# Tuning a minibinder against a bacterial Smr domain-containing protein

The binder covered a mixed surface on a bacterial Smr domain-containing protein: a proline-rich loop near the N-terminus, a short strand with the loop after it, and a helix bearing both hydrophobic and acidic side chains.

Target sequence: MTEENFPPEDLPHRVPVEDSIDLHTFSPRDVVSVVEEYLEAAAEKGYTEVRLIHGKGKGVQRAAIRTVLSRHPLVAAFSDASPGEGGWGATQVVLRSRG

Starting binder, 89 residues: GPDYDAEYMRRIIAYYQANAADFDLRQIRGALRILYLSWIELDNHLLRAERAEERDPAVERELRELIQGLRDAIADAERRRRALRRAAQ

Co-folded model of the target and the binder:
Amino acid sequence: MTEENFPPEDLPHRVPVEDSIDLHTFSPRDVVSVVEEYLEAAAEKGYTEVRLIHGKGKGVQRAAIRTVLSRHPLVAAFSDASPGEGGWGATQVVLRSRG
Amino acid sequence: GPDYDAEYMRRIIAYYQANAADFDLRQIRGALRILYLSWIELDNHLLRAERAEERDPAVERELRELIQGLRDAIADAERRRRALRRAAQ
């Protein structure tokens, strides 16, 4: 039995995790933590690939995201999304298998 | 109408506010995960609402208020996490 949970047990745990997310509105500082939490949840859900949409702009958010991806233990590889999937404005991420 | 659960979001924010002072490090980490994922969900709903052909200002206002509540709770949780880590060293 789990000793302590959040949220409380009478409010069932609900974590809607999809295989893509749009992150372009997050500040570069906030996006680091957001990506870290998302990648863990996505791997737990069983996704093997996810797409992080960050936009093109000056590339500051993209750079922050890619720094996280380069060091994250669940990330096997990442690259720009295909042109139909956002191109330079999104990053496709391959997640390591849960073994 | 909106296809997000505003009551759920209000309840997790209220629960955090009422209980966070008693959370240990494990509970703070669990709270941060749910709060961040909730922020992502509502942010995506706000983006869709802003792009809708017929925008609903009441829905947008509700989403912004909930997002601000989540952001405030996250900031508090990050402060508490740092304090708990220092106390454990």

The binder's first helix lay against target F6 through R14, while its second also reached target I21 through F26 and the target helix from D30 to E44. Below, residues belong to the binder unless labelled as the target's. Every structure and effect here was predicted, and none came from measurement.

## Step 1: Positions 15 and 27

The first substitutions were Y to H at position 15 and Q to R at position 27. Y15 had rested against target F6 and P8, while Q27 grazed target E4.

The ranking was essentially unchanged, so the start remained the current lead. H15 kept both contacts and added a hydrogen bond to the backbone of target N5, which R27 only brushed. One ring apparently could replace another.

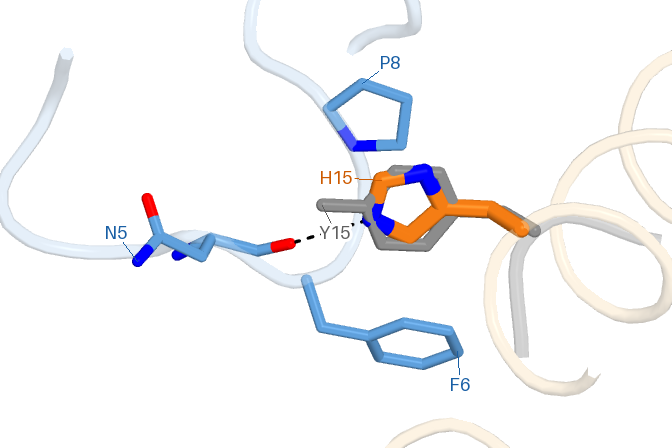
Y to H at position 15, with the old side chain gray, the new one orange, and target N5, F6 and P8 blue. These views use one predicted model apiece and draw its polar contacts as dashes; the discussion ignores those that don't recur across predictions.

## Step 2: Positions 15 and 31

Y to R at position 15 came with A to S at position 31, altering two neighbours of target F6.

The predicted effect was negative. R15 retained tyrosine's partners, but S31 had no stable contact, and I34 lost target F6 and H13. Added polarity around the phenyl ring may have outweighed a new salt bridge from R51 to target D22.

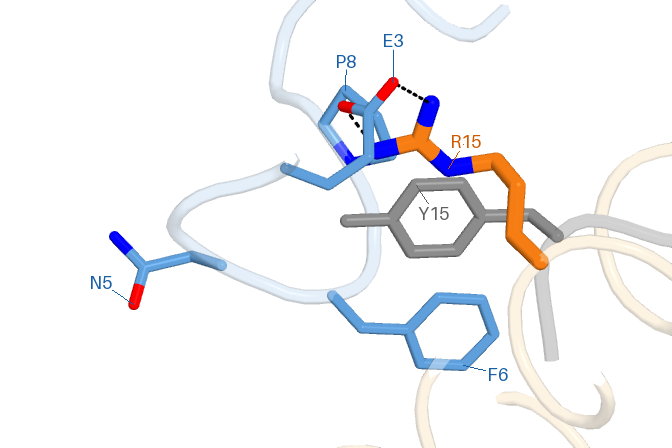
Y to R at position 15, beside target N5, F6 and P8.

## Step 3: Positions 12 and 31

Next were I to K at position 12 and A to R at position 31. I12 had skimmed target F6, P7 and L11, and A31 sat against target F6.

This brought a large predicted loss, with no reliable placement of the binder. Two long, charged side chains probably suited this hydrophobic spot poorly.

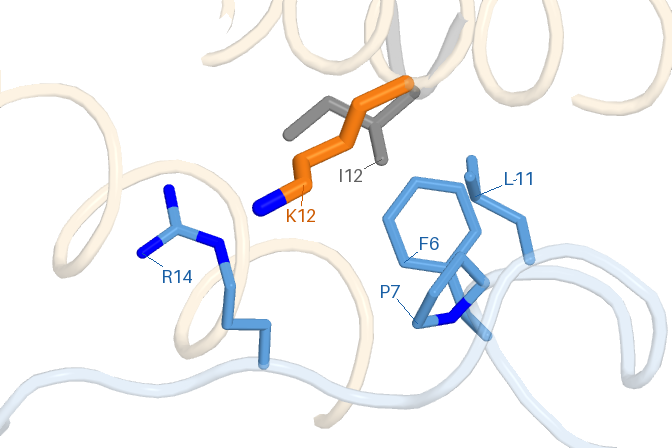
I to K at position 12, overlaid on the earlier pose with target F6, P7 and L11.

## Step 4: Positions 27 and 35

The second helix received Q to Y at position 27 and L to F at position 35. Q27 had only grazed target E4, and L35 had no consistent partner.

The variant ranked higher and became the current lead. Both new rings met target F6, and Y27 also reached target N5. Fuller aromatic enclosure of target F6 was a plausible reason, though the two contributions were not separated.

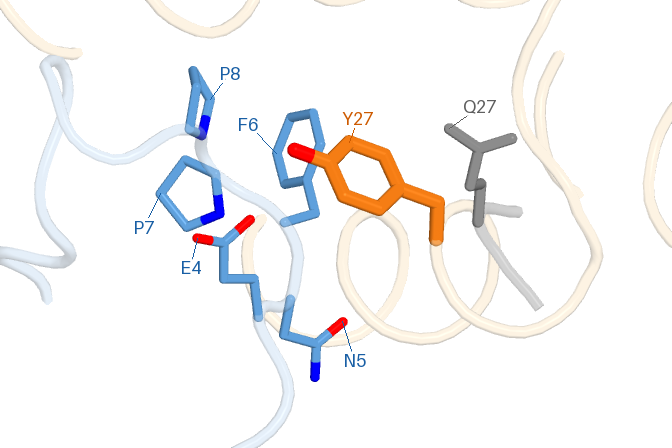
Q to Y at position 27, near target E4, N5 and F6.

## Step 5: Positions 12 and 15

I to S at position 12 was paired with Y to L at position 15. Between them, the old residues now covered target F6, P7, P8 and L11.

A predicted loss followed. S12 kept only target L11, while L15 kept target F6 and P8. The smaller side chains likely covered the loop less completely.

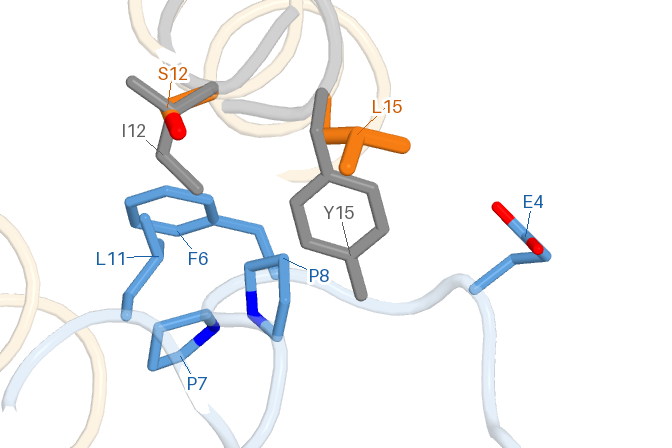
Y to L at position 15 and I to S at position 12, facing target F6, P7, P8 and L11.

## Step 6: Positions 5 and 38

This step tried D to Y at position 5 and S to L at position 38. D5, in a loop, had formed a salt bridge with target R14, and S38 lightly touched target V15.

It ranked lower. Y5 met target P16 and L38 met target V15, but this packing may not have repaid the lost charge pair.

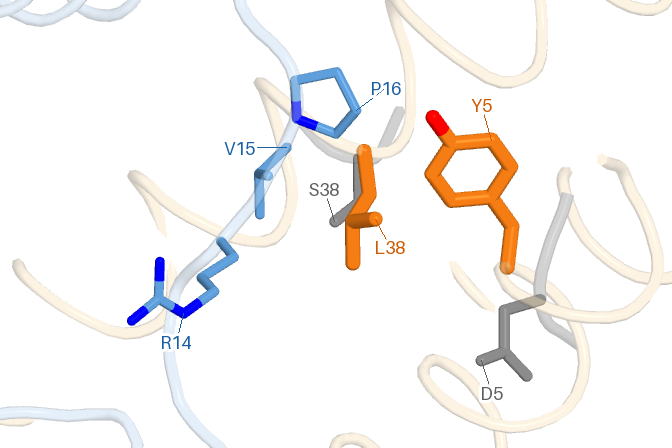
D to Y at position 5 and S to L at position 38, with target R14, V15 and P16.

## Step 7: Positions 26, 40, 43 and 44

The substitutions were R to Y at position 26, I to M at position 40, D to G at position 43 and N to D at position 44. I40 had contacted target I21, F26 and V34, and D43 hydrogen-bonded to target T25. The other two made glancing contacts.

The predicted effect was strongly negative. M40 traded target F26 for Y38, while G43 and D44 held nothing steadily. Losing the hydrogen bond and putting flexible glycine in a helix could both have hurt.

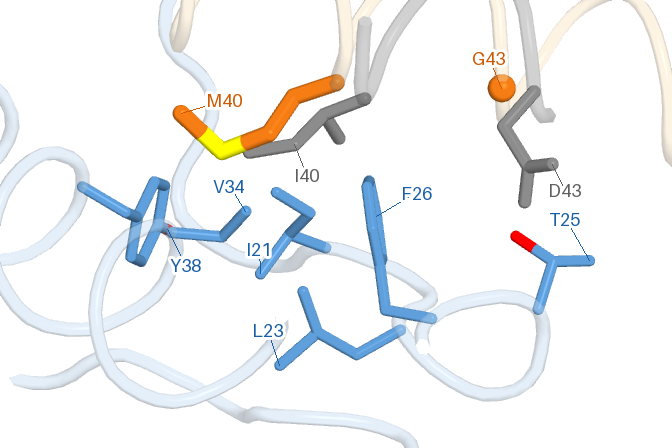
I to M at position 40 and D to G at position 43, among target I21, T25, F26, V34 and Y38.

## Step 8: Positions 9, 15, 27 and 44

This set comprised M to A at position 9, Y to H at position 15, Y to R at position 27 and N to Q at position 44. The tyrosines had flanked target F6, while M9 and N44 brushed target V15 and D22, respectively.

A predicted gain made this the current lead. Q44 hydrogen-bonded to the backbone of target D22, H15 held target F6 and P8, and A9 and R27 touched little or nothing. Elsewhere, R11 regained a salt bridge with target D10, and I40 reached target Y38. Glutamine's extra length may have improved the seating, but it was not tested alone.

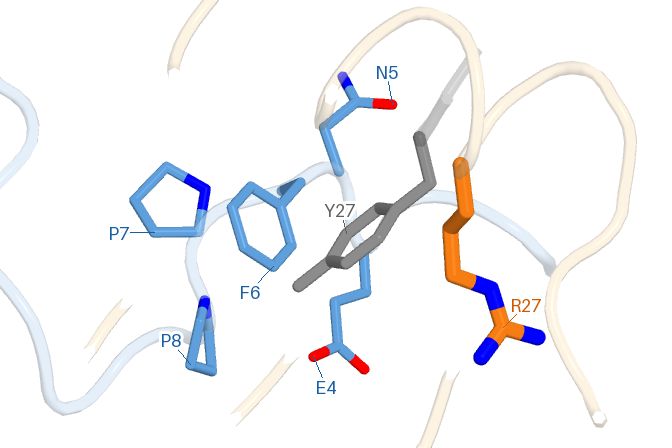
Y to R at position 27, near target E4, N5 and F6.

## Step 9: Positions 11 and 33

R to Y at position 11 accompanied R to V at position 33. These arginines had formed salt bridges with target D10 and E44, respectively.

The design ranked far lower and could not be placed with confidence. Removing positive charges opposite two separate acidic patches was the likely cause.

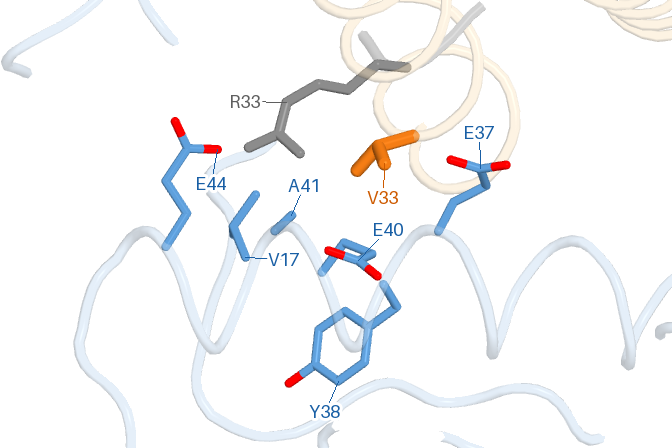
R to V at position 33, with target E37, A41 and E44.

## Step 10: Positions 15 and 44

H to Y at position 15 and Q to N at position 44 restored two starting residues. H15 had touched target F6 and P8, and Q44 the backbone of target D22.

The predicted loss was large. Both replacements kept those contacts, so their direct partners did not explain it. However, salt bridges to target D10 and E40 disappeared, as did I40's contact with target Y38, suggesting a subtle change in seating.

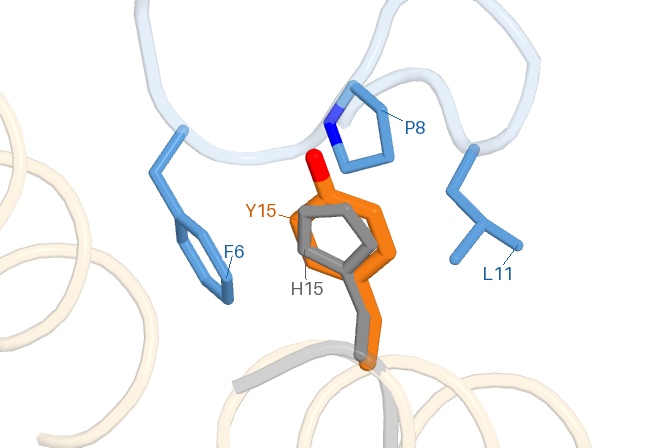
H to Y at position 15, beside target F6, P8 and L11.

## Step 11: Positions 31 and 33

A to L at position 31 was combined with R to M at position 33. A31 had adjoined target F6, while R33 lay along target E37 and paired with target E44.

This ranked much lower, and the binder shifted. M33 met target E37, Y38 and A41 without a salt bridge. L31 touched target F6, but Y16 and F35 no longer did, possibly because leucine crowded them out.

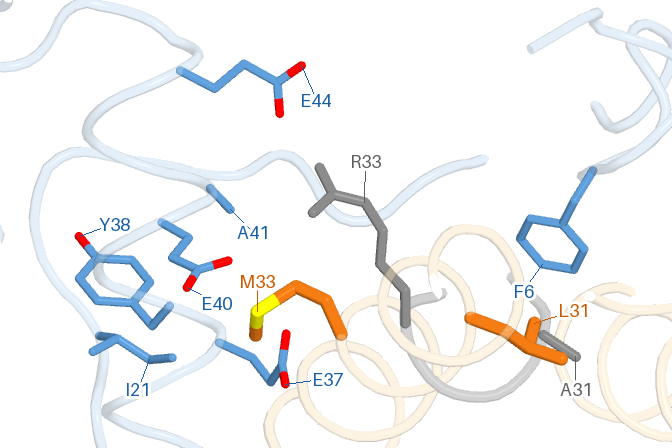
R to M at position 33 and A to L at position 31, with target F6, E37, Y38, A41 and E44.

## Step 12: Positions 24 and 45

D to S at position 24, in a loop, came with H to A at position 45, in the second helix. Neither old residue had steadily touched the target.

The predicted effect was positive, and the variant became the current lead. Contacts offered no explanation, since neither new residue gained a partner and R29 lost its salt bridge with target E40. Alanine's helix preference, or less negative charge near an acidic target, might have helped.

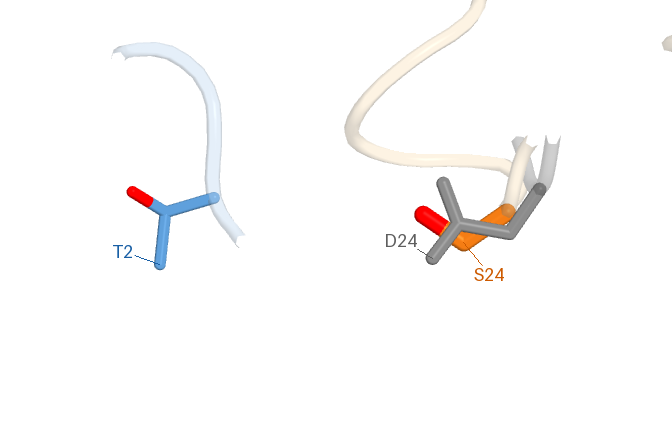
D to S at position 24, shown with target T2.

## Step 13: Positions 8 and 37

The next pair was Y to D at position 8 and L to T at position 37. Y8 had lain across target L11, P12 and R14, hydrogen-bonding to the proline's backbone. L37 had covered target A41.

A large predicted loss resulted. D8 had no lasting contact, and T37 only skimmed target P16 and A41. Both were probably too short and polar to replace the lost packing.

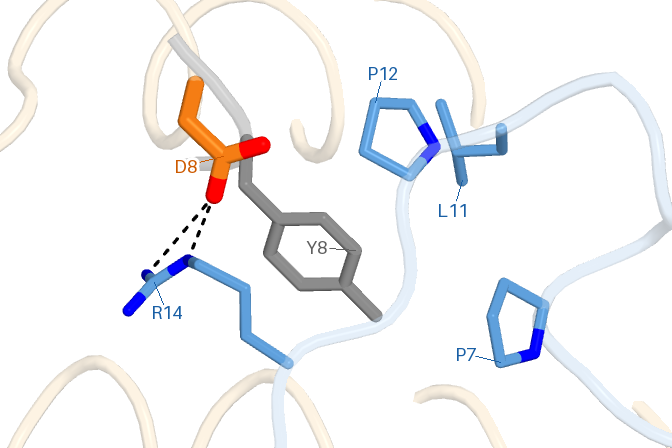
Y to D at position 8, facing target L11, P12 and R14.

## Step 14: Positions 12 and 31

I to T at position 12 and A to L at position 31 changed two residues that touched target F6.

The variant ranked lower. T12 barely reached target F6, L31 met target P7 instead, and Y16, F23 and F35 all lost target F6. The pocket seemed sensitive to the shape of its lining.

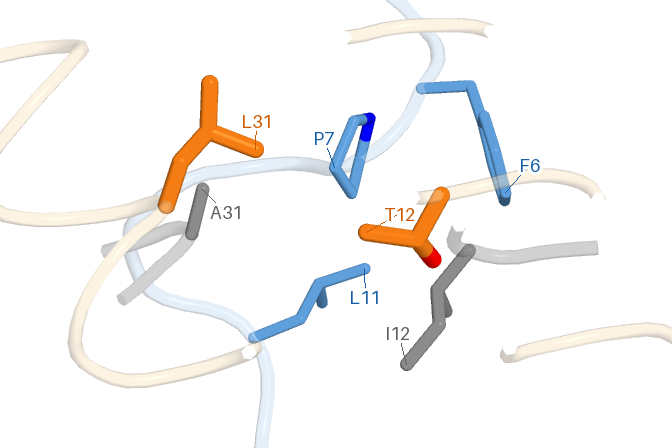
I to T at position 12 and A to L at position 31, around target F6, P7 and L11.

## Step 15: Positions 5, 29, 37 and 40

This step joined D to Y at position 5, R to M at position 29, L to G at position 37 and I to K at position 40. D5 had grazed target R14, R29 paired with target E37, L37 covered target A41, and I40 nestled among target I21, V34 and Y38.

The predicted effect was severely negative, and no dependable pose emerged. A charge in the hydrophobic patch and glycine in the helix were both plausible causes.

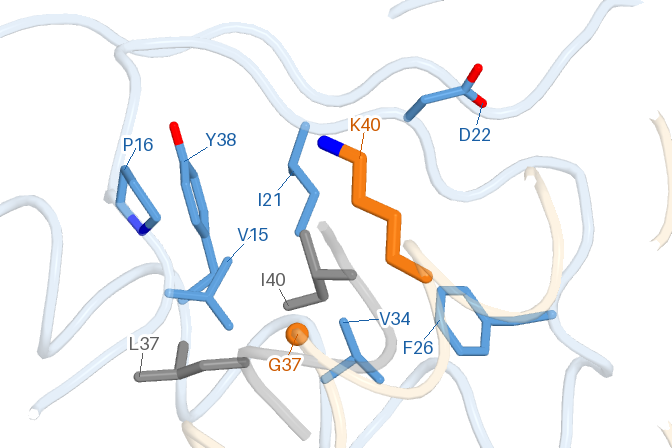
I to K at position 40 and L to G at position 37, with target I21, V34 and Y38.

## Step 16: Positions 16, 37, 40 and 41

Here the substitutions were Y to R at position 16, L to F at position 37, I to T at position 40 and E to N at position 41. Y16 had touched target F6, L37 and I40 met the target helix, and E41 formed a salt bridge with target R14.

The design fell far in the ranking, and its placement was uncertain. Disturbing both hydrophobic regions and a charge pair together was probably too much.

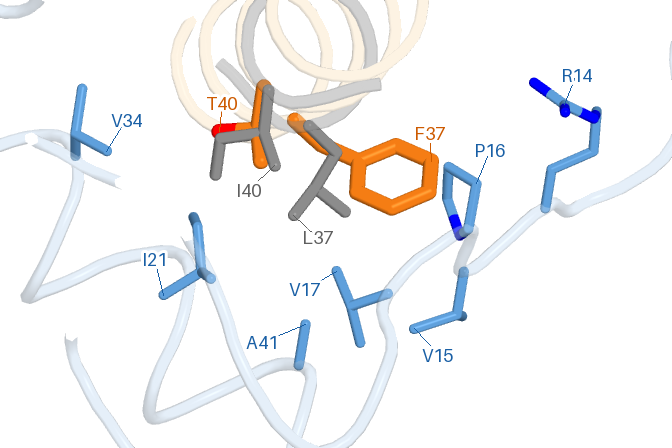
L to F at position 37 and I to T at position 40, overlaid on the earlier pose with target I21, V34 and A41.

## Step 17: Positions 11 and 43

R to I at position 11 went with D to W at position 43. R11 had engaged target D10 and L11, and D43 target T25 and F26.

The result was a heavy predicted loss, with no trustworthy model of the complex. The replacements presumably could not reproduce the polar interactions, and tryptophan may have been too bulky.

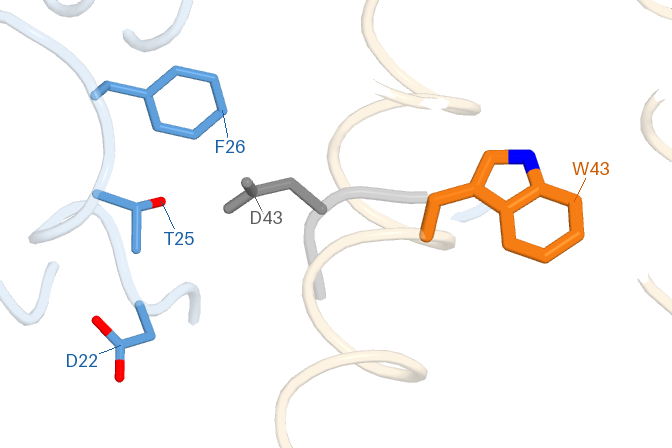
D to W at position 43, overlaid on the earlier pose with target D22, T25 and F26.

## Step 18: Positions 39 and 41

W to F at position 39 was tried with E to I at position 41. W39 had spanned target F26 and D30, and E41 target R14 and P16.

This ranked far lower. F39 kept only target F26 and I41 only target P16, while R11's salt bridge to target D10 also vanished. The smaller ring and missing charge pairs could each have contributed.

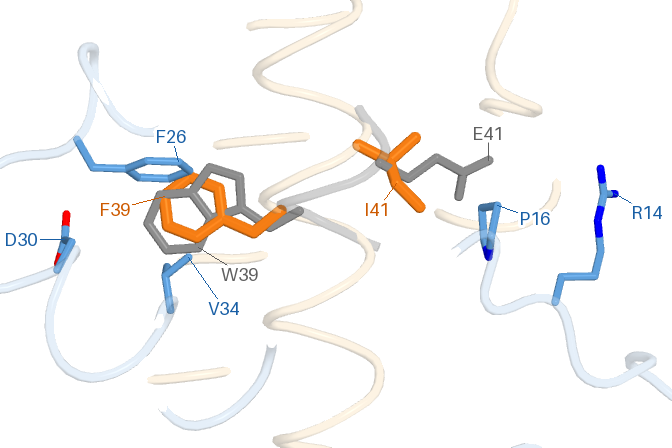
W to F at position 39 and E to I at position 41, with target R14, P16, F26 and D30.

## Step 19: Positions 30 and 41

G to I at position 30 accompanied E to D at position 41. G30 had scarcely touched target F6, while E41 paired with target R14.

The predicted effect was strongly negative. I30 reached target F6, and D41 met target V15 and P16 but formed no salt bridge. Aspartate may have been too short, or isoleucine too bulky.

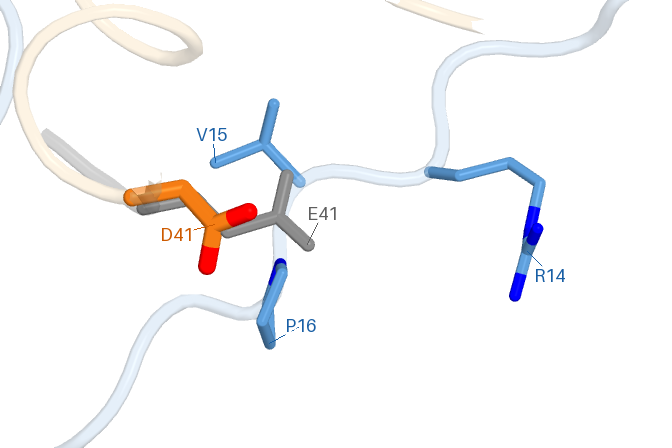
E to D at position 41, beside target R14, V15 and P16.

## The final design and what the predictions favored

The best design came from step 12, carried forward steps 4 and 8, and ranked far higher than the start, with a confidently predicted interface. It differed from the start by A9, H15, S24, R27, F35, Q44 and A45.

Final sequence: GPDYDAEYARRIIAHYQANAADFSLRRIRGALRIFYLSWIELDQALLRAERAEERDPAVERELRELIQGLRDAIADAERRRRALRRAAQ

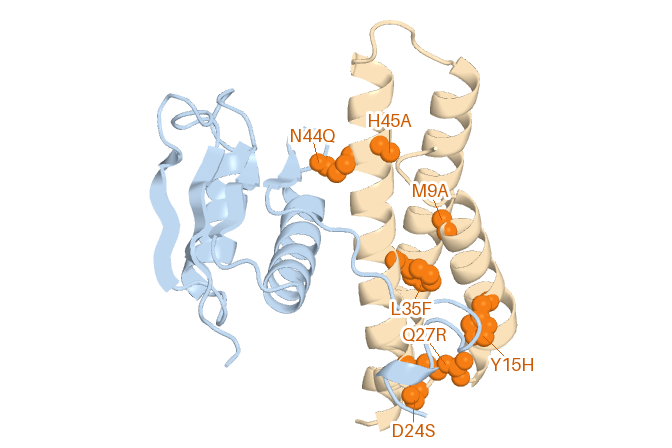
The final complex, with the target pale blue, the binder pale orange and side chains that differ from the start as orange spheres.

Because substitutions always came in groups, individual preferences remained inferences. The predictions favored a largely hydrophobic, aromatic pocket for target F6, built from I12, H15, Y16, F23, I34 and F35, with a small alanine at position 31. Farther along that loop, they favored Y8 for both packing and a backbone hydrogen bond.

On the second helix, they favored aliphatic L37 against target A41, I40 among target I21, V34 and Y38, and the broad W39 ring over target F26 and D30. Y36 and L47 added packing but were never varied. Polar D43 and Q44 supplied hydrogen bonds to target T25 and the target D22 backbone, while long, charged R11, R33 and E41 matched target D10, E44 and R14, respectively.

The predictions argued against polar residues at positions 12, 37 and 40, anything larger than alanine at position 31, glycine at the second helix's main contacts, and shortening or neutralizing those three salt-bridge partners.